# Nanobody substitutions at a helical surface of an Arc family protein

A phenylalanine flanked by acidic residues marked the largely helical site examined here, on an Arc family DNA-binding protein from Stenotrophomonas. The binder was a nanobody (VHH) of 115 residues. All structures and binding effects came from computer modelling, and none was measured.

Target sequence: MTADAPHFKIRLPRTLKAKLDQASRLSGLSITAEIVYRLEDSFASIETKMLEHRFDELDTVNREIDDLQAFIDKGDADKQAIENARTQLQSLQRWHELLIDQVSHLTMEVSKQQEQSPPKRASRK

Starting nanobody: QVQLQESGGGLVQAGGSLRLSCAASGSISRFYVMTWYRQAPGKQREWVATMDFRGKTYYASSVEGRFTLSRDNAKNTVYLQMNSLKPEDTAVYYCNLQDKILQYWGQGTQVTVSS

Folding the sequences together gives this model.
């Protein structure tokens, strides 16, 4: 929070406050940072949210590709298990290519939203 | 509001290297993603590479293996190391910094790769 950030007071339902406390402990962010993050997320464009999901999917697919490649390279499993792993690897590699294409498209869509961002000057005074 | 300044562009021969810098006027540790785009004359802007808030990096197929993103949070700067440069890498390179609502752009830095 910057030194110039406005302050306001709100009352939160008890259960919502408990959820924010738990989120703060798990993330390591302050309670204020958790609130700000979640409010910003609620205003994010659909394309920005889709891009986030695509990066999460890429991270998962990359990890699975690495794991399958290591399994194949070790080579001490039976022949059928290795063949099954090669087939799954091919499917994940095709999926990875599709995800990269979607990221390219979504980043361009998000970049077009620059003209719809809040004014560059925060206030006119 | 965060201001971004790109630097490090210039003229380089094919096969050479350049390191682009994107310096922010404020902390970069809270931003969700940092992205480099490029735009060659007469072409649409294209995605080059992204670093997410965890520090994971993602690259367009055309630059994978040749370009590397890194950051220095103490200097509020993101770097794009460009190796094995090709004439088709010639473009204006733009840095984009995003929280989930707002985007900030630099003015761009020219990279020219001669054959």
């Amino acid at each position: 929070m910057t030194a110039d950030a406005p302050h306001f007071k709100i009352r939160l339902p008890r259960t919502l406050k408990a959820k924010l406390d738990q989120a703060s402990r798990l993330s390591g962010l302050s309670i204020t940072a958790e609130i700000v993050y979640r409010l910003e997320d609620s205003f994010a464009s659909i394309e920005t949210k889709m891009l986030e999901h695509r990066f999460d999917e890429l991270d998962t697919v990359n990890r699975e590709i690495d794991d399958l490649q290591a399994f194949i390279d070790k080579g001490d499993a039976d022949k059928q298990a290795i063949e099954n792993a090669r087939t799954q690897l091919q499917s994940l590699q095709r999926w990875h290519e599709l995800l990269i294409d979607q990221v390219s498209h979504l980043t361009m869509e998000v970049s077009k939203q620059q003209e719809q961002s809040p004014p560059k000057r925060a206030s006119r005074k | 509001q965060v201001q971004l300044q790109e630097s490090g562009g210039g003229l380089v021969q094919a096969g050479g290297s350049l390191r682009l810098s994107c310096a922010a006027s404020g902390s970069i540790s809270r931003f969700y993603v940092m992205t480099w785009y490029r735009q060659a004359p007469g072409k649409q802007r294209e995605w080059v590479a992204t670093m997410d808030f965890r520090g994971k990096t993602y690259y367009a197929s055309s630059v994978e293996g040749r370009f590397t993103l890194s950051r220095d949070n103490a200097k509020n700067t993101v770097y794009l190391q460009m190796n094995s440069l090709k004439p088709e890498d010639t473009a204006v390179y733009y840095c984009n910094l995003q929280d989930k609502i707002l985007q900030y752009w630099g003015q761009g830095t020219q990279v020219t790769v001669s054959s």

Numbering ran sequentially along each chain, without an antibody scheme. In the starting model, the binder's CDR2 covered that phenylalanine, target F55, while CDR3 lay against target E40 and D41. Its framework rested on the target helix spanning V103 to S111. Every substitution was made in the binder and compared with the current lead, initially the starting design.

## Step 1: T50S, Y59G, K100Q

Predicted affinity declined with T50S, Y59G and K100Q, and no reliable pose emerged. Binder T50 had packed on target F55, and Y59 had grazed target I100. Binder K100, in CDR3, had hydrogen-bonded to target Y37 and formed salt bridges with D41 and E52. Neutral glutamine cannot form salt bridges, although the three effects could not be separated.

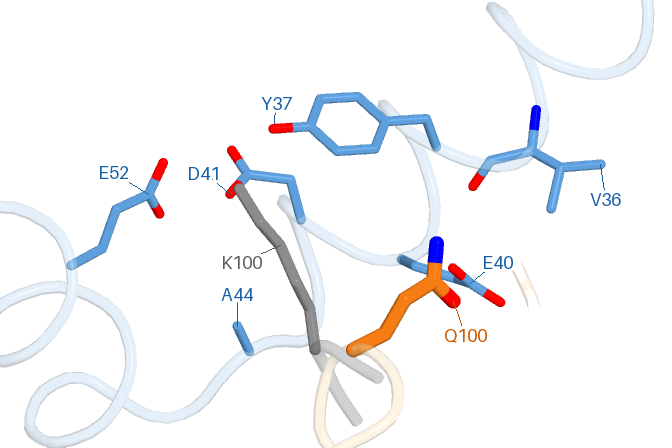
K100Q overlaid on the earlier pose near target Y37, D41 and E52, with the old side chain gray, the new one orange and target residues blue. Dashes in these pictures mark polar contacts in a single prediction; some don't hold up in repeat predictions, and the text doesn't count them.

## Step 2: K100V

K100V alone was a probable impairment to binding, and the model could not place the variant with confidence. Valine offers neither charge nor hydrogen bonding, so this acidic patch of the target appeared to need a polar partner.

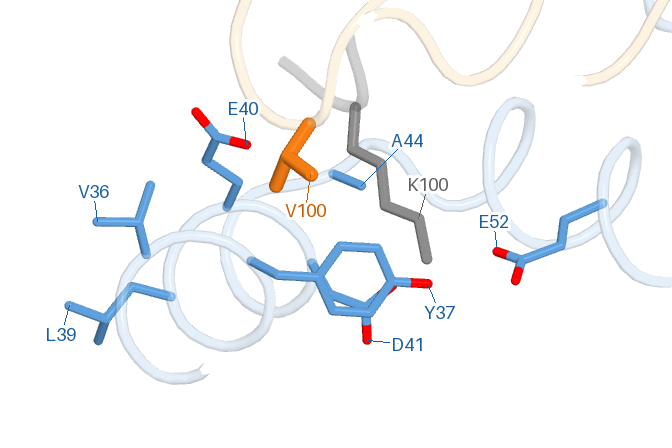
K100V superimposed on the earlier pose beside target E40, D41 and E52.

## Step 3: Y58M, I101Y, L102K

Y58M, I101Y and L102K gave a worse predicted binder, without a dependable pose. In CDR2, Y58 had packed on target F55 and L58. In CDR3, I101 had lain against target E40 and F43, while L102 had no stable partner. Losing the ring at 58 or crowding position 101 may have contributed.

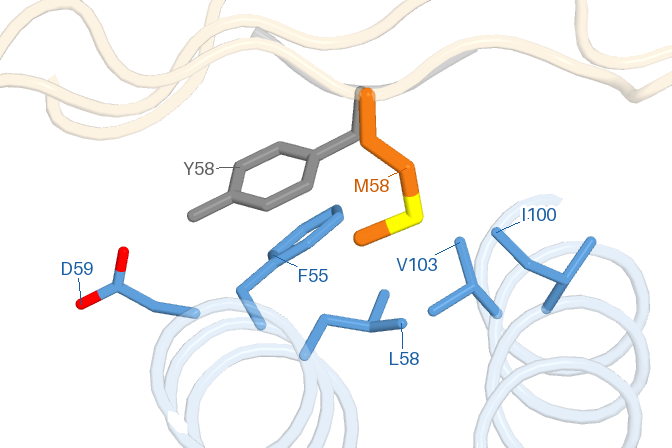
Y58M placed on the earlier pose near target F55, L58 and D59.

## Step 4: R54I, Y58T, D99P, Y104I

Introducing R54I, Y58T, D99P and Y104I decreased computed affinity and left the pose uncertain. Binder Y104 had made no lasting contact. Proline removed a charge close to the like-charged target E40, but CDR2 gave up both the Y58 ring and the R54 salt bridge to target D59. Those losses, or proline's backbone constraint, may have outweighed any relief.

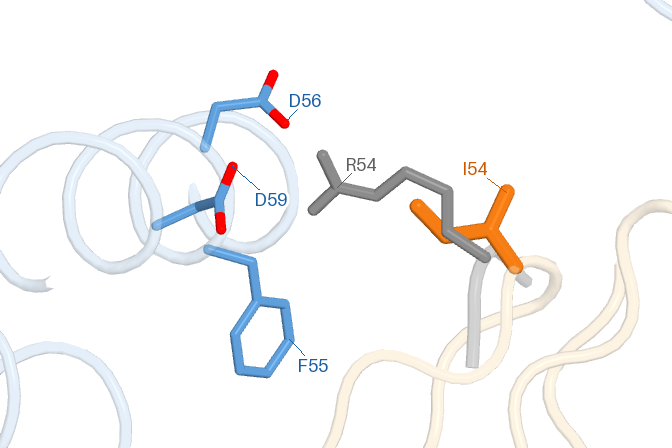
R54I overlaid on the earlier pose near target D56 and D59.

## Step 5: Q103H

The Q103H variant was predicted to bind worse, and its placement was unresolved. In CDR3, Q103 had hydrogen-bonded to the backbone of target V110 and, through its own backbone, to Q114. The shorter, stiffer histidine probably could not reproduce that geometry.

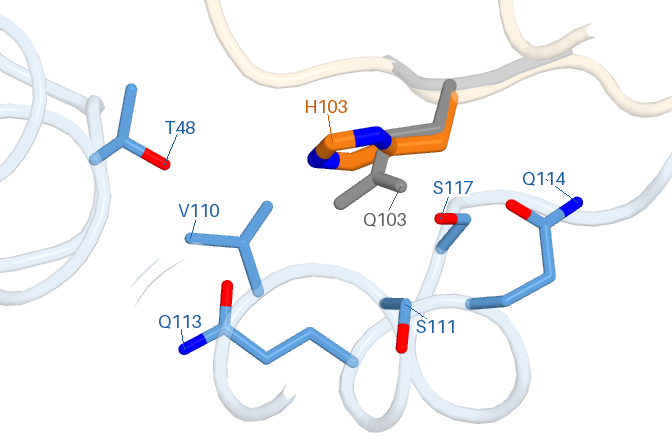
Q103H superimposed on the earlier pose beside target V110 and Q114.

## Step 6: L102F

Predicted affinity improved with L102F, which became the current lead. The CDR3 leucine had lacked a stable contact, and phenylalanine only brushed target Q114. The pose shifted, bringing binder K56 near the similarly charged target R63. These contacts did not explain the gain.

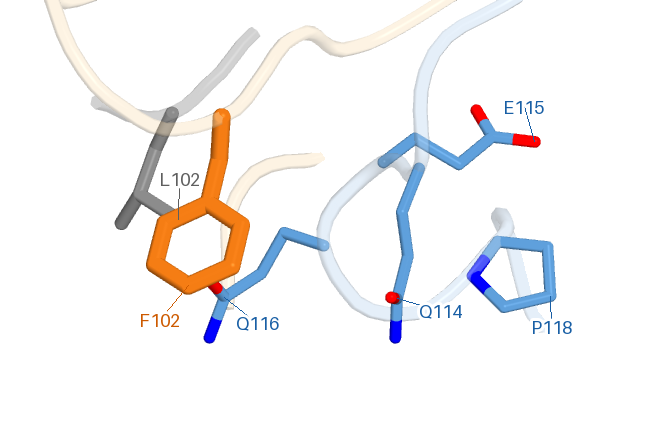
L102F near target Q114 and Q116.

## Step 7: R30G

R30G was a probable severe impairment to binding, with no credible pose. This CDR1 arginine had no persistent target contact, so no lost interaction accounted for the result. Glycine may have loosened the loop.

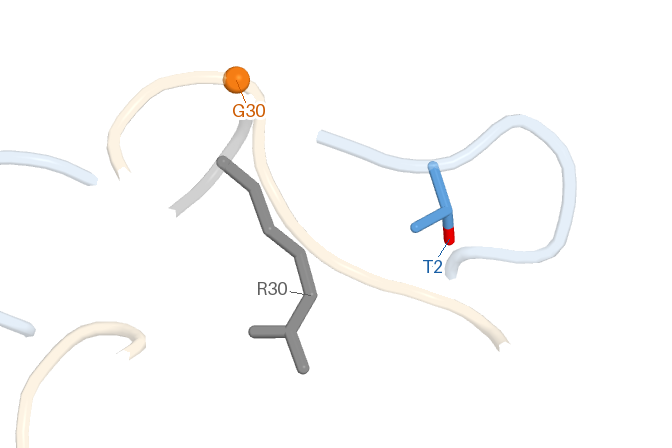
R30G placed on the earlier pose with target T2.

## Step 8: R30G, Y32L, V33F, K100T

R30G, Y32L, V33F and K100T together made a better predicted binder and were carried forward. The pose shifted again. CDR1 positions 32 and 33 had been disengaged in the current lead; now L32 packed on target E52, and F33 on target L51, E52 and F55. Binder T100 exchanged the lysine's salt bridges for a hydrogen bond to the backbone of target E40, while G30 remained uninvolved.

An aromatic ring plausibly suited the hydrophobic L51 and F55 surface, but no substitution could be credited individually. The penalty for R30G alone evidently did not dictate the result in combination.

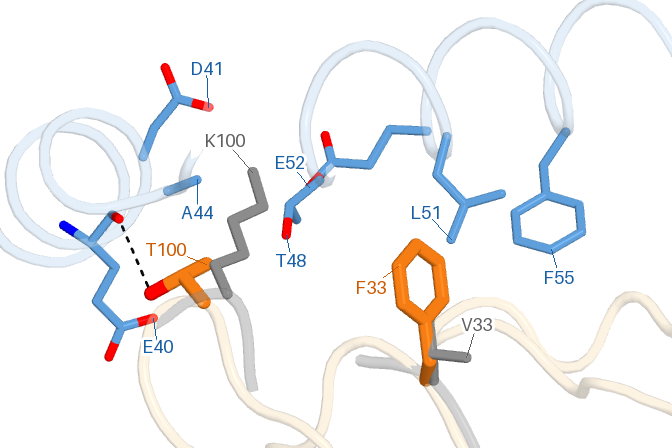
K100T and V33F near target E40, L51, E52 and F55.

## Step 9: L32G, K56R, Y59R, I101V

Introducing L32G, K56R, Y59R and I101V lowered modelled affinity. In CDR2, R56 kept the salt bridge to target D59 and added one to D56, while R59 still only skimmed target I100. However, binder G32 lost target E52, and V101 lost both packing on target F43 and a backbone hydrogen bond to Q114. Reduced packing may have outweighed the new charge pair.

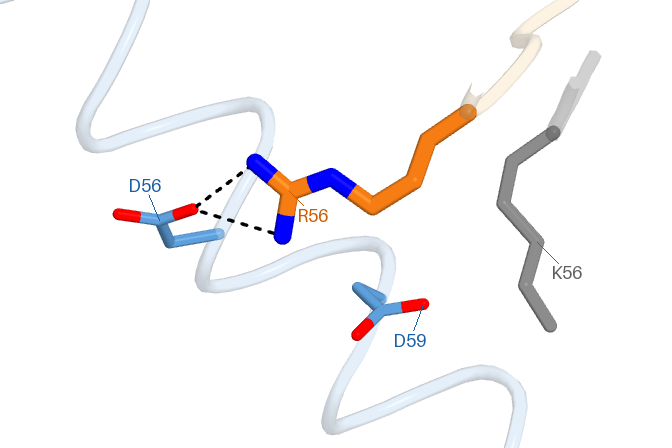
K56R beside target D56 and D59.

## Step 10: L32N, F33V, R54L, T100R

The variant with L32N, F33V, R54L and T100R was predicted to bind far worse and had no trustworthy pose. It replaced both CDR1 packing residues, the arginine paired with target D56 and the threonine bonded to target E40. Restoring positive charge at 100 did not compensate, and the cause could not be narrowed further.

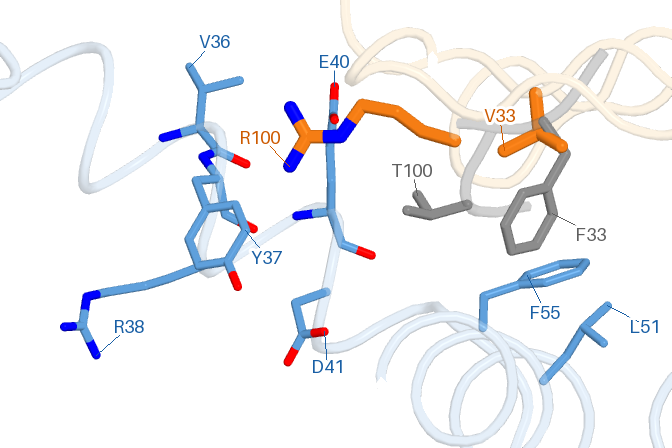
T100R and F33V overlaid on the earlier pose near target E40, D41, L51 and F55.

## Step 11: F102L

Predicted affinity with F102L stayed about level with the current lead, which was retained. A glancing contact with target Q114 gave way to one with Q116. Phenylalanine's earlier advantage thus seemed to depend on the surrounding sequence or pose.

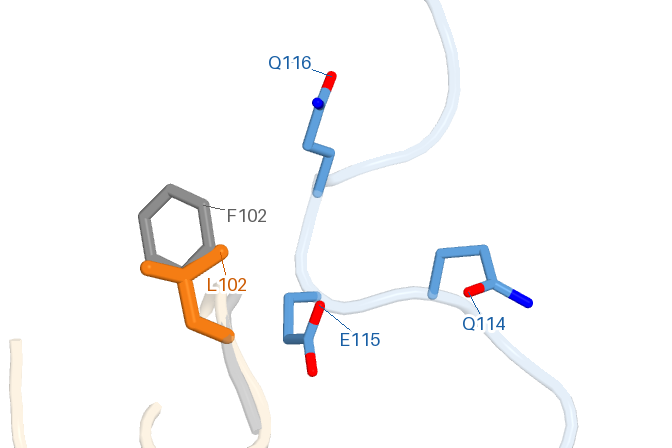
F102L near target Q114 and Q116.

## Step 12: D52T, Q98F, F102L

D52T, Q98F and F102L were a probable improvement in binding and formed the new lead. In CDR2, an unengaged aspartate became T52, which packed on target F55. In CDR3, F98 traded a hydrogen bond to target T48 for packing on V110, and L102 had no stable contact. Because F102L alone had changed little, the gain probably came from one or both of the others, each of which brought a less polar residue to a hydrophobic surface.

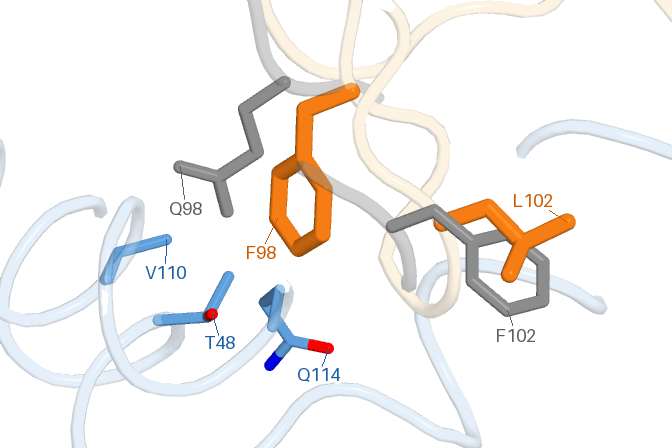
Q98F and F102L with target T48, V110 and Q114.

## Step 13: L32Y

L32Y produced a better predicted binder and was kept. Leucine had packed on target Y37 and E52; the restored CDR1 tyrosine packed on target Y37, D41 and T48 and hydrogen-bonded to D41. Binder F53 also gained contacts with target A33 and V36. A ring tipped with a hydroxyl appeared well matched to this mixed aromatic and acidic patch.

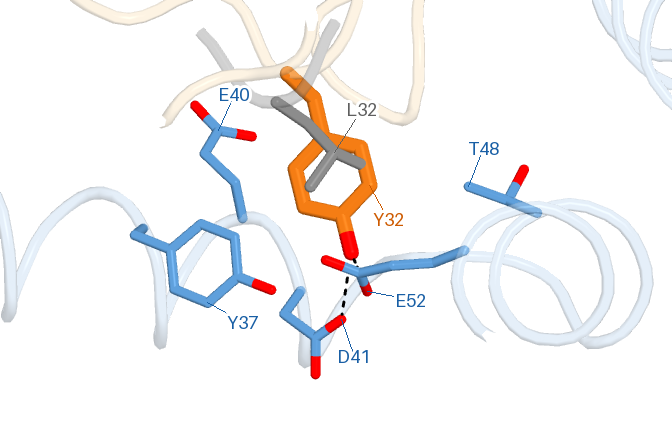
L32Y among target Y37, D41, T48 and E52.

## Step 14: Y58F

Introducing Y58F left computed affinity essentially unchanged, and tyrosine was retained. Phenylalanine preserved CDR2 packing on target F55, L58 and D59 but lost the hydrogen bond to D59, suggesting that the hydroxyl contributed little.

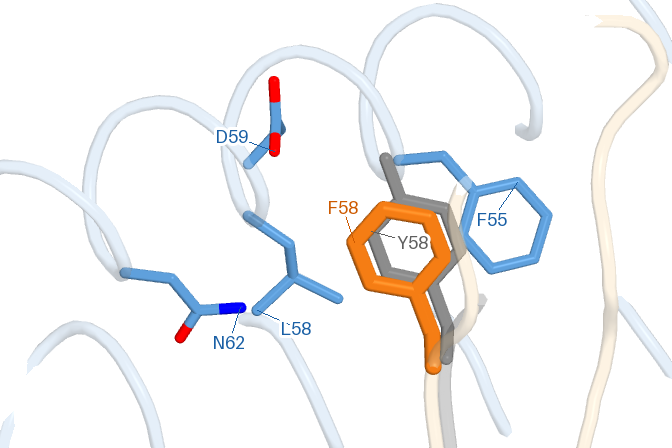
Y58F against target F55, L58 and D59.

## Step 15: Y32H, Y58L, F98H

The variant with Y32H, Y58L and F98H was expected to bind far worse. Binder H32 kept the hydrogen bond to target D41 but lost T48, and L58 kept its packing partners without the bond to target D59. Binder H98 replaced packing on target T48, V110 and Q114 with a hydrogen bond to T48, while T100 lost its bond to the target E40 backbone. Shrinking three large aromatic residues may have loosened the fit.

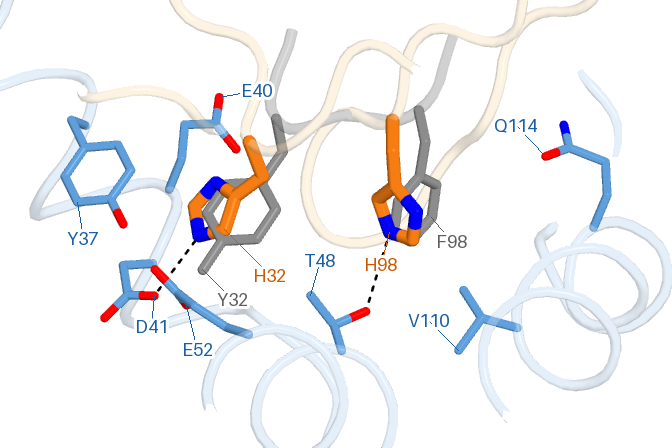
Y32H and F98H near target Y37, D41, T48 and V110.

## Step 16: T100G

Predicted affinity fell with T100G. Threonine had hydrogen-bonded to both the backbone and side chain of target E40 and packed on E40 and A44, whereas glycine scarcely reached E40. This single substitution supported a direct role for the threonine, although added CDR3 flexibility may also have mattered.

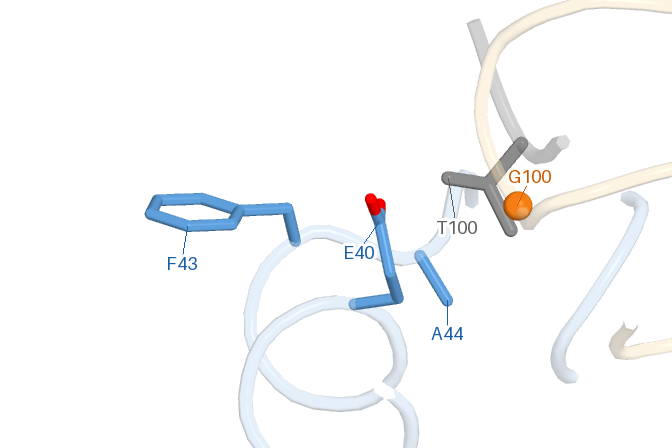
T100G near target E40, F43 and A44.

## Step 17: G26P, F33L, Y59H, T100V

G26P, F33L, Y59H and T100V were a probable major impairment to binding. Binder P26 stayed clear of the target, and H59 made the same marginal contact with target I100. Binder L33 retained target L51 but lost T48 and F55. Binder V100, similar to threonine in shape, still packed on target E40 and A44 but lacked both hydrogen bonds. The losses at 33 and 100 were the likeliest causes, though neither was isolated.

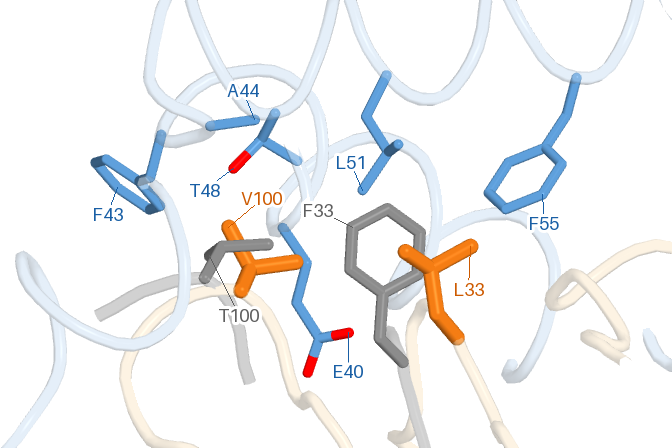
T100V and F33L near target E40, A44, L51 and F55.

## Final design and target preferences

The step 13 design was the best overall, with a confidently modelled interface and far better predicted binding than the start. It carried R30G, V33F, D52T, Q98F and K100T; positions 32 and 102 had returned to their original residues.

Final nanobody: QVQLQESGGGLVQAGGSLRLSCAASGSISGFYFMTWYRQAPGKQREWVATMTFRGKTYYASSVEGRFTLSRDNAKNTVYLQMNSLKPEDTAVYYCNLFDTILQYWGQGTQVTVSS

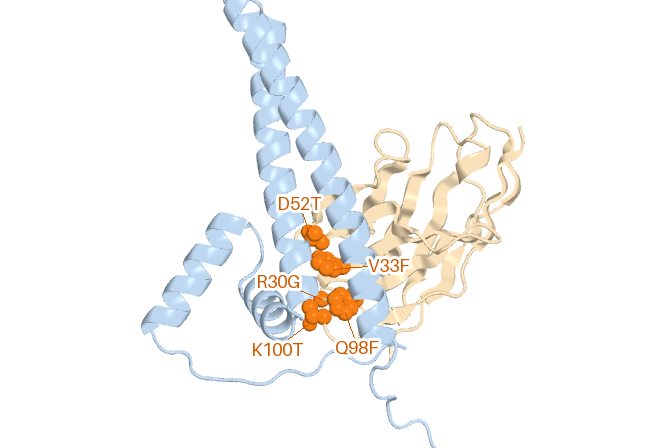
The final complex, with the target pale blue, the binder pale orange and side chains differing from the start shown as orange spheres.

The predictions favored broad packing around target F55, supplied by binder F33, T50, T52 and an aromatic residue at 58, where tyrosine and phenylalanine served about equally. They also favored designs with binder F98 against target T48 and V110, and I101 against target F43. The framework residues Y37, R45, W47 and W105, which were never varied, covered the target helix from V103 to S111.

Polar support came from binder Y32 at target D41, a small hydroxyl-bearing residue at 100 for target E40, and Q103 at the target V110 backbone. Basic residues at binder 54 and 56 paired with target E34 and D59, although added positive charge did not rescue variants that gave up packing. The models argued against shrinking the aromatic residues at 32, 33, 58 and 98, on evidence mostly from combined substitutions, and against glycine or valine at 100 and histidine at 103.